Swapping side chains on a minibinder against a Listeria DUF1433 protein

The target was a DUF1433 domain-containing protein from Listeria, and the sequence used may be just one domain of it.

Target sequence: MKKHQEIIEKEAPRIEQFLKYNYNNINKLSFTHVKVSPMGIPYIEGFINNDENLFFSATIYDEHFENSISVPKDVSNWRKNEINKTVSEIQQQEKNKNP

The site was mostly a face of beta strands and their adjoining loops, with small hydroxyl side chains set among aromatic and aliphatic ones. The binder had 66 residues, forming two helices followed by a loop and a strand.

Starting binder: DDDDDDASDDPFARAFVRLLKLMFRLVKELYPPSSPDGKRLALMIDQIWLSFKNGQNQENIARRPQ

Computed backbone of the complex, before any changes:
Amino acid sequence: MKKHQEIIEKEAPRIEQFLKYNYNNINKLSFTHVKVSPMGIPYIEGFINNDENLFFSATIYDEHFENSISVPKDVSNWRKNEINKTVSEIQQQEKNKNP
Amino acid sequence: DDDDDDASDDPFARAFVRLLKLMFRLVKELYPPSSPDGKRLALMIDQIWLSFKNGQNQENIARRPQ
Repeated sequence: MKKHQEIIEKEAPRIEQFLKYNYNNINKLSFTHVKVSPMGIPYIEGFINNDENLFFSATIYDEHFENSISVPKDVSNWRKNEINKTVSEIQQQEKNKNP
Repeated sequence: DDDDDDASDDPFARAFVRLLKLMFRLVKELYPPSSPDGKRLALMIDQIWLSFKNGQNQENIARRPQ
């Protein structure tokens, strides 16, 4: 059986990688709870930059968090690019040094 | 203000969540577990619930690079 702490430990680095790659002004993440949606899907709650108004919810479906995240409008305005990359895309880019 | 619209036990919210759960089950019945389309639809339903619960904008999947 997986524990909520184990889920946070496994997924927090992915959520941090996603947010810092795709958004400006991401200095610190705090992870507060692991919950389960009415559909039975786990998600991690937390907030950004020690500001509880910058609340996020990151969904873990199938195996891992990829890009399904709820953030407030202020965080959305910090997006670096027109289109966010998924964690898998970010990690693939790190591995694509040369064919 | 006299309607039965208690935020903590809102009948509309319960009905909406029930609808989302039925849609989610339908997707799981119609698509194989490994189906990319099924996975995407299931996540969209869950994301709709998160938007409703949090009152926040949702960040969607970025386009794949070419």

At the start, the binder's first helix lay against target Pro38, Met39 and Ile41, while its second ran across the strand face from target Tyr61 to Phe55. Every structure and every effect on binding here was computed, and none was measured. Each trial made one swap in the binder and was compared with the working design, meaning the best one up to that point.

1. Trp49Tyr changed a second-helix residue that packed against target Ser37, Pro38, Met39 and Tyr43. With this swap, the binder ended up with about the same predicted binding. Tyrosine kept the contacts except the one to target Tyr43, so a smaller aromatic ring seemed enough for this patch. Trp49 stayed.

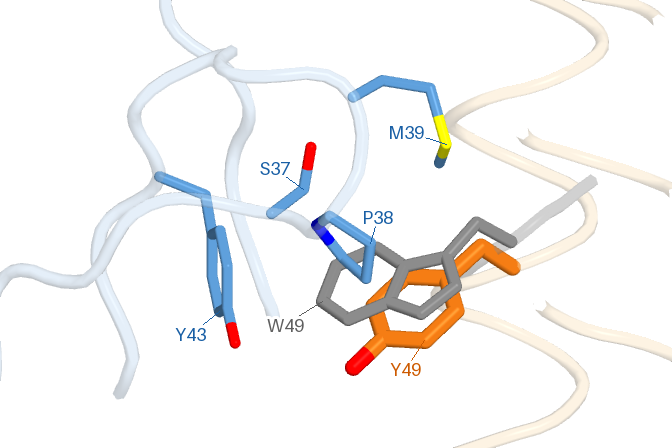
Trp49Tyr beside target Ser37, Pro38, Met39 and Tyr43, with the old side chain gray, the new one orange and target residues blue. Each close-up shows one of several predicted models, with close polar atoms joined by dashes; the discussion ignores those that don't recur across predictions.

2. Glu59Ile replaced a residue in the binder's strand that had no steady contact with the target. The predicted result was parity in affinity. The pose shifted, but isoleucine found no lasting partner either, which probably left its greasier surface nothing to contribute. The swap was not kept.

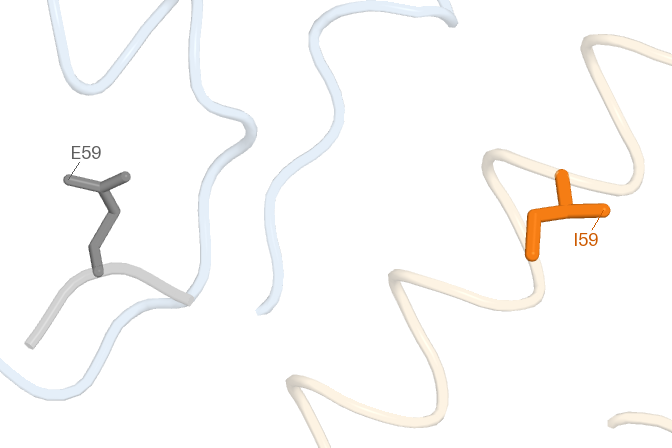
Glu59Ile, with the old binder laid onto the new pose and no target residue near enough to draw.

3. Pro65Arg altered the binder's tail, where the proline made no regular contact with the target. Relative to the working design, it left the modelled association essentially unaltered. The binder moved, the arginine grazed target Asn53, and binder Gln58 settled against target Phe55. These contacts were apparently too peripheral to matter, and Pro65 remained.

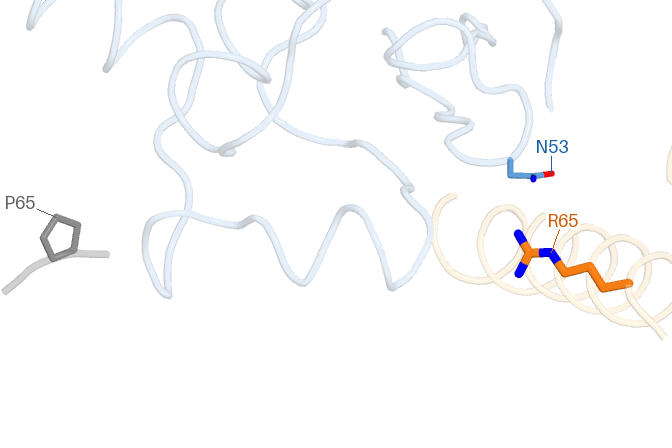
Pro65Arg near target Asn53, with the old binder overlaid on the new pose.

4. Ile61Arg put a long, charged side chain at a strand position that was not engaging the target. The variant's computed affinity, set against the working design, came out even. The pose changed, yet the arginine formed no stable contact, so its charge presumably had little to act on. Ile61 was retained.

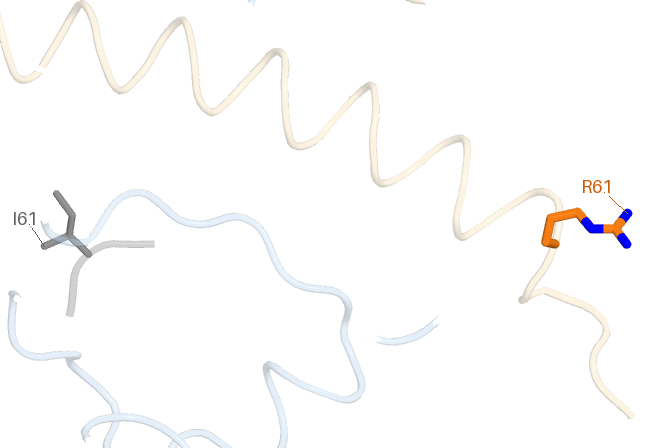
Ile61Arg, with the old binder superposed on the new pose and no target residue within drawing range.

5. Lys53Pro replaced a second-helix lysine that rested on target Tyr43 and formed a salt bridge with target Glu45. Predicted binding went down sharply, and the variant could not be placed on the target with any confidence. Proline lacks the backbone NH that a helix needs for hydrogen bonding, so it probably distorted the binder's main contact helix. The loss could not simply be blamed on the missing salt bridge. The swap was dropped.

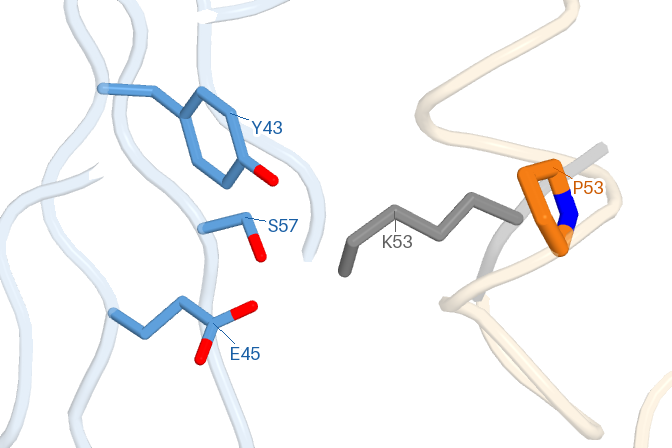
Lys53Pro with target Tyr43, Glu45 and Ser57.

6. Val17Tyr enlarged a first-helix residue that packed against target Pro38. The variant was predicted to bind the target worse. Tyrosine held no steady contact, and binder Lys39 moved from target Tyr61 to Asp62. The likely reading was that compact valine fitted against the proline ring where a long aromatic side chain could not. Val17 stayed.

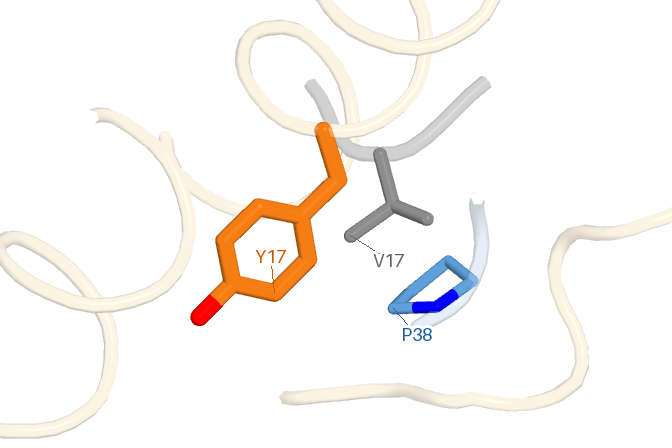
Val17Tyr next to target Pro38.

7. Gln56Met changed the loop between the binder's second helix and its strand, where the glutamine had no consistent target partner. Here the binder ended up binding about as well as before in the prediction. The pose shifted, but methionine also stayed clear of the target. Trading one long, flexible side chain for another probably did little to the loop, and the swap was set aside.

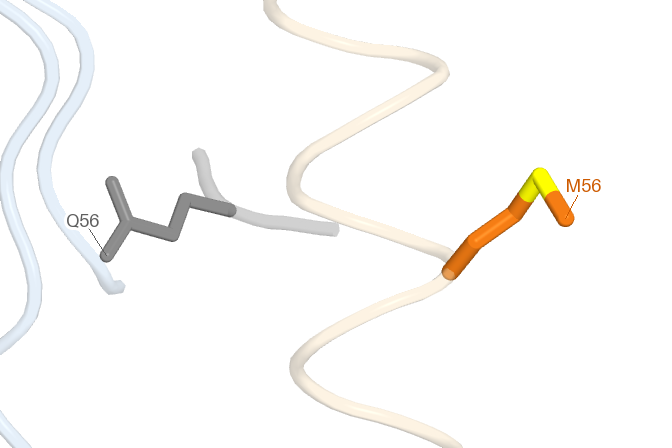
Gln56Met, with the old binder laid over the new pose and no target residue close enough to show.

8. Leu20Arg replaced a first-helix leucine that only brushed target Met39. The outcome was a large loss of predicted affinity, with no reliable bound pose. Such a faint contact hardly explained so big an effect. The leucine may have helped hold the helices together beside the interface, in a nonpolar setting that would suit a charge poorly. Leu20 was kept.

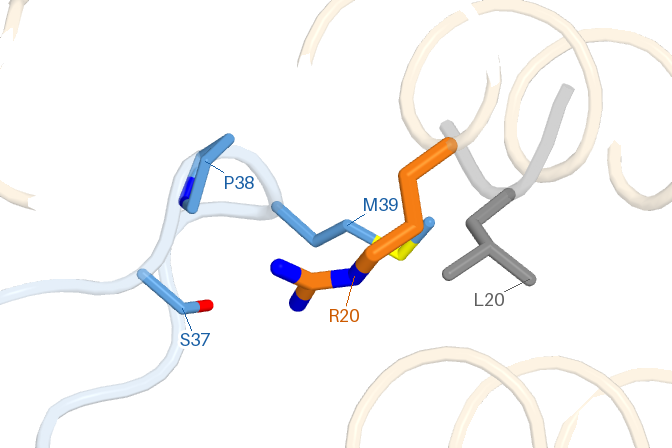
Leu20Arg with target Ser37, Pro38 and Met39.

9. Ile61Met exchanged the strand isoleucine, still without a steady target contact, for a more flexible hydrophobic residue. Compared with the working design, the predicted association was neither stronger nor weaker. Methionine did reach target Phe55, a chemically reasonable partner, but that contact evidently added little. The isoleucine stayed.

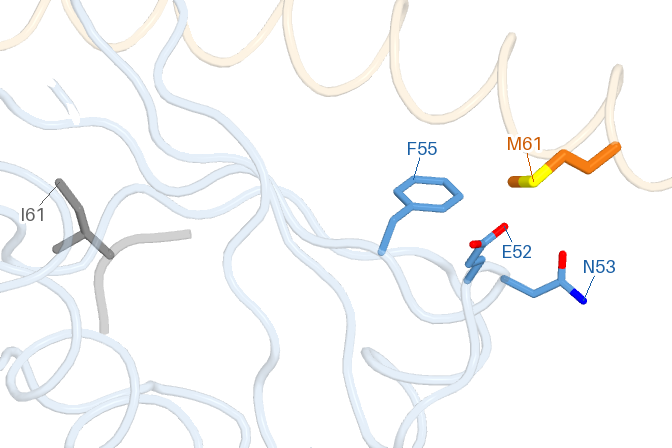
Ile61Met near target Glu52, Asn53 and Phe55, with the old binder overlaid on the new pose.

10. Pro65Ser put a small polar residue in place of the tail proline, which sat free of the target. Its modelled affinity came out level with the working design. Serine made no lasting contact either. Together with the arginine result, this suggested that the position was indifferent to side-chain type, and nothing was carried forward.

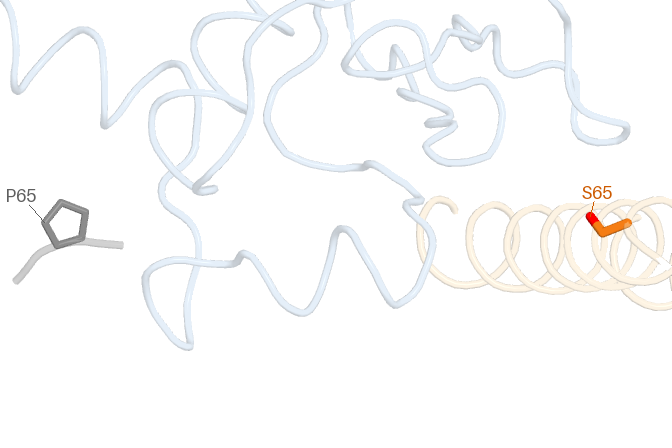
Pro65Ser, with the old binder superposed on the new pose and no target residue near enough to draw.

11. Lys21Phe replaced a first-helix lysine that lay against target Pro38. Computed binding stayed put. The ring only skimmed target Pro38 and Met39, and binder Lys39 lost its contact with target Tyr61. Elsewhere, binder Gln56 and Asn60 hydrogen-bonded to the backbone of target Val71 and Asn67 respectively, and binder Glu59 met target Ser76. The gains and losses may have cancelled, and Lys21 remained.

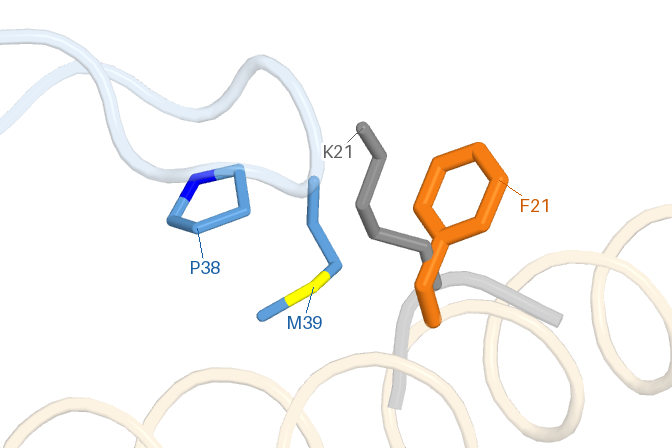
Lys21Phe beside target Pro38 and Met39.

12. Gln56Pro placed a ring-constrained residue in the loop after the second helix, where the glutamine had no steady hold on the target. The variant was predicted to bind better, and it became the working design. The pose shifted, and the backbone of Pro56 hydrogen-bonded to target Lys73, while binder Asn57 paired with that lysine backbone to backbone. Binder Gln47 gained a hydrogen bond to target Ser68, and binder Gln58 gained one to the backbone of target Phe55. Binder Leu50 came off target Tyr43, and binder Asn54 came off target Phe55. Since methionine had made no difference here, the likely cause was proline's restricted backbone, which could have steered the following strand toward the target's strand edge.

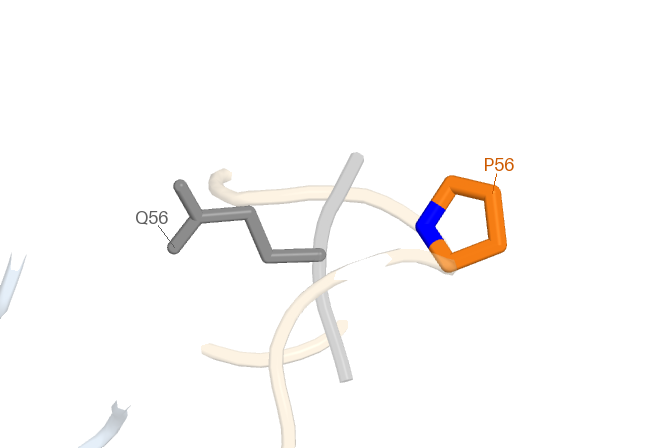
Gln56Pro, with the old binder laid onto the new pose and no target residue close enough to draw.

13. Asn60Ile, made on the Pro56 design, changed a strand residue that lightly touched target Ile69 and Ser70. With it the binder ended up with better predicted binding, and this became the working design. Isoleucine packed against target Ser70 and binder Gln58 gained a hydrogen bond to the backbone of target Val71, though binder Ala62 left target Ser68. Beta-branched residues favor strands far more than asparagine does, so the swap plausibly steadied the strand as well as improving its packing.

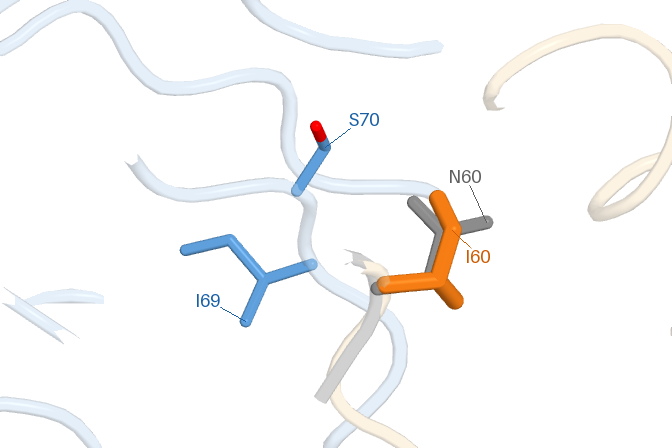
Asn60Ile against target Ile69 and Ser70.

14. Leu20Gln put a neutral polar side chain at the first-helix position that just reached target Met39. The result was a loss of predicted affinity. Glutamine grazed the same methionine, so the contacts did not account for it. With arginine also unfavorable, the simplest inference was that this position needed a hydrophobic residue, perhaps to support the binder's own fold. The swap was discarded.

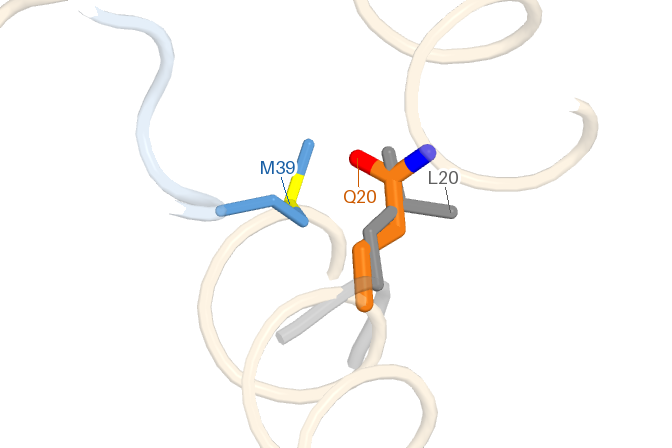
Leu20Gln near target Met39.

15. Glu59Asn shortened and neutralized a strand residue that by now paired backbones with target Val71, leaned on target Lys73 and hydrogen-bonded to target Ser76. Relative to the working design, the computed association did not appreciably change. Asparagine kept both the backbone pairing and the hydrogen bond, and packed against target Ser76 instead of Lys73. The negative charge therefore seemed dispensable, though Glu59 stayed.

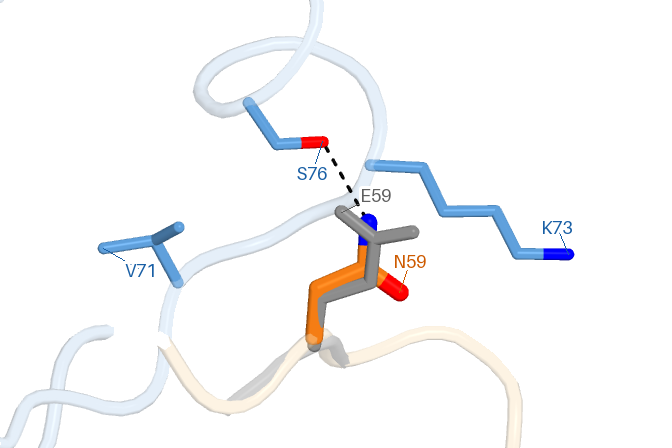
Glu59Asn with target Val71, Lys73 and Ser76.

16. Asn57Tyr changed the loop residue whose backbone hydrogen-bonded to the backbone of target Lys73. The variant's predicted affinity came out even with the working design. Tyrosine preserved that bond and added no contact through its ring, as would be expected for a position that worked through its main chain. Asn57 was retained.

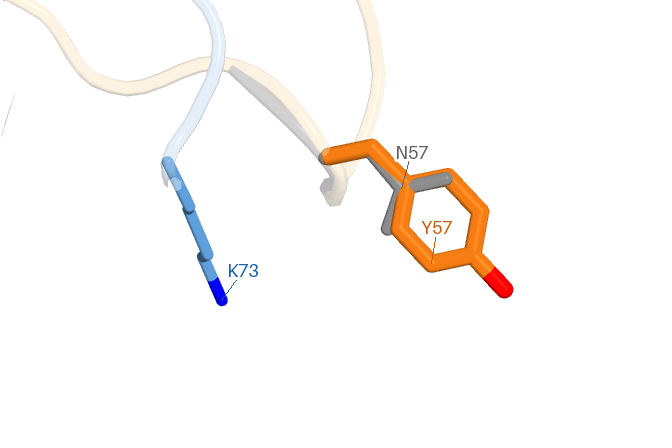
Asn57Tyr beside target Lys73.

17. Lys53Glu reversed the charge of the second-helix residue salt-bridged to target Glu45. Modelled binding held steady. The glutamate had no lasting target contact, and binder Gln58 moved a hydrogen bond from the backbone of target Val71 to that of Ser70. The salt bridge thus appeared to be worth little, as is common for ion pairs open to water. This supported helix disruption as the explanation for the earlier proline result. Lys53 stayed.

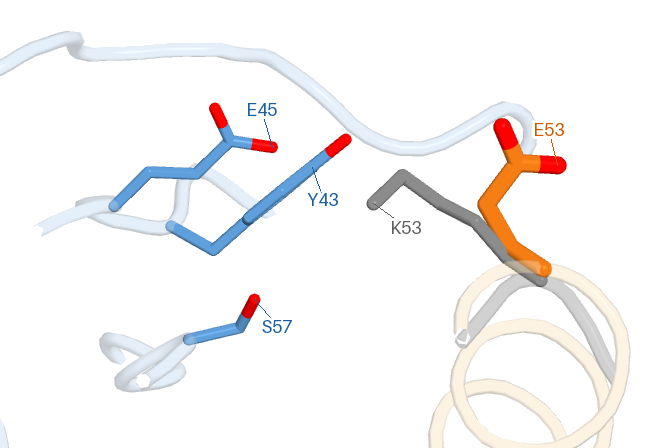
Lys53Glu with target Tyr43, Glu45 and Ser57.

18. Leu50Gln made a polar residue of the second-helix leucine lying on target Ser57 and Ser70. The variant was predicted to bind about as well. Glutamine packed against target Tyr43 and hydrogen-bonded to target Ser57, while binder Asn54 lost its bond to that serine and binder Gln58 lost its bond to target Val71. The hydroxyl-rich surface seemed to accept either chemistry, with the new bond merely replacing an old one. Leu50 remained.

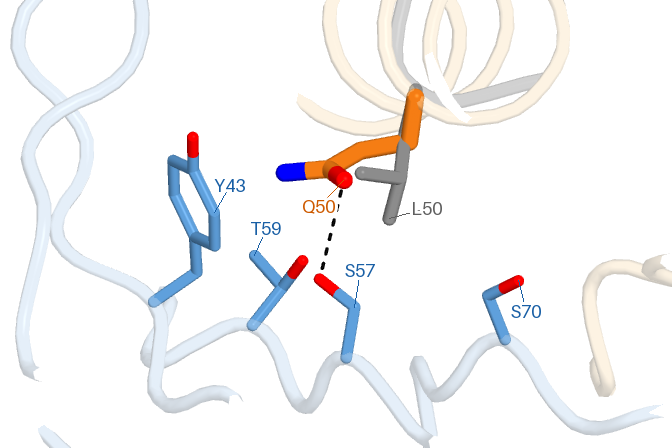
Leu50Gln among target Tyr43, Ser57, Thr59 and Ser70.

19. Lys21Arg kept the positive charge at the first-helix position resting on target Pro38. The binder ended up with much the same predicted binding as before. Arginine retained the packing and added a hydrogen bond to the backbone of target Pro38, which may have been too exposed to help. The swap was not adopted.

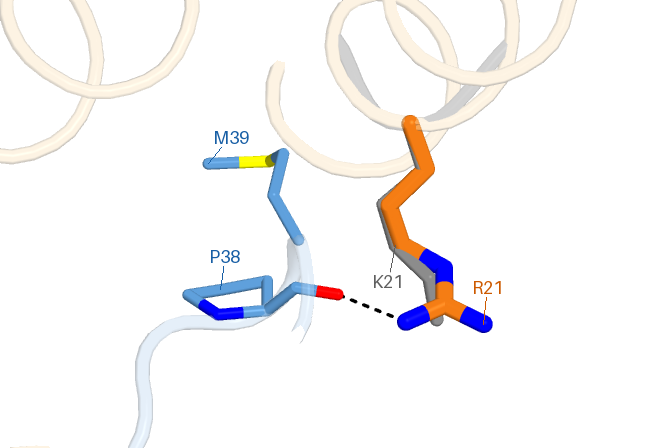
Lys21Arg beside target Pro38 and Met39.

The best design overall was the one from trial 13, carrying Gln56Pro and Asn60Ile. It was predicted to bind far better than the starting binder, with a confidently modelled interface.

Final binder: DDDDDDASDDPFARAFVRLLKLMFRLVKELYPPSSPDGKRLALMIDQIWLSFKNGPNQEIIARRPQ

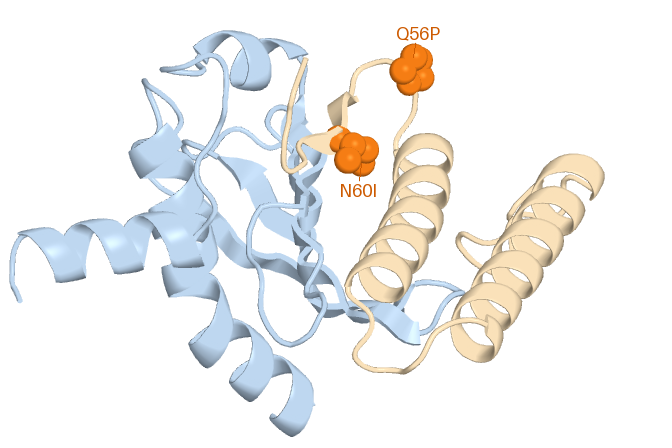
The whole final complex, with the target pale blue, the binder pale orange and the side chains that differ from the start as orange spheres.

For this target, the predictions favored a binder that combined helix packing with backbone pairing along a strand edge. Binder Asn57, Glu59 and Ile61 paired with the backbone of target Lys73, Val71 and Ile69 respectively, and binder Gln58 added further hydrogen bonds. What helped was a rigid proline at binder position 56 and a beta-branched hydrophobic residue at 60, while the side chains at 57 and 59 tolerated the changes tried.

Around target Pro38, Met39 and Ile41, the models favored nonpolar cover from the binder: compact valine at 17, leucine at 20, and an aromatic ring at 49, where tryptophan and tyrosine both served. Binder Asp46, Gln47 and Asn54 supplied hydrogen bonds to the target's serines, and binder Phe24, Lys39 and Leu43 added packing, but none of these was varied, so their individual worth remained unknown. Binder positions 21, 50, 53 and 65 had some latitude, and an extra hydrogen bond or salt bridge did not by itself improve predicted affinity. The things the predictions argued against were a bulky aromatic at 17, a polar or charged residue at 20, and a proline within the second helix at 53.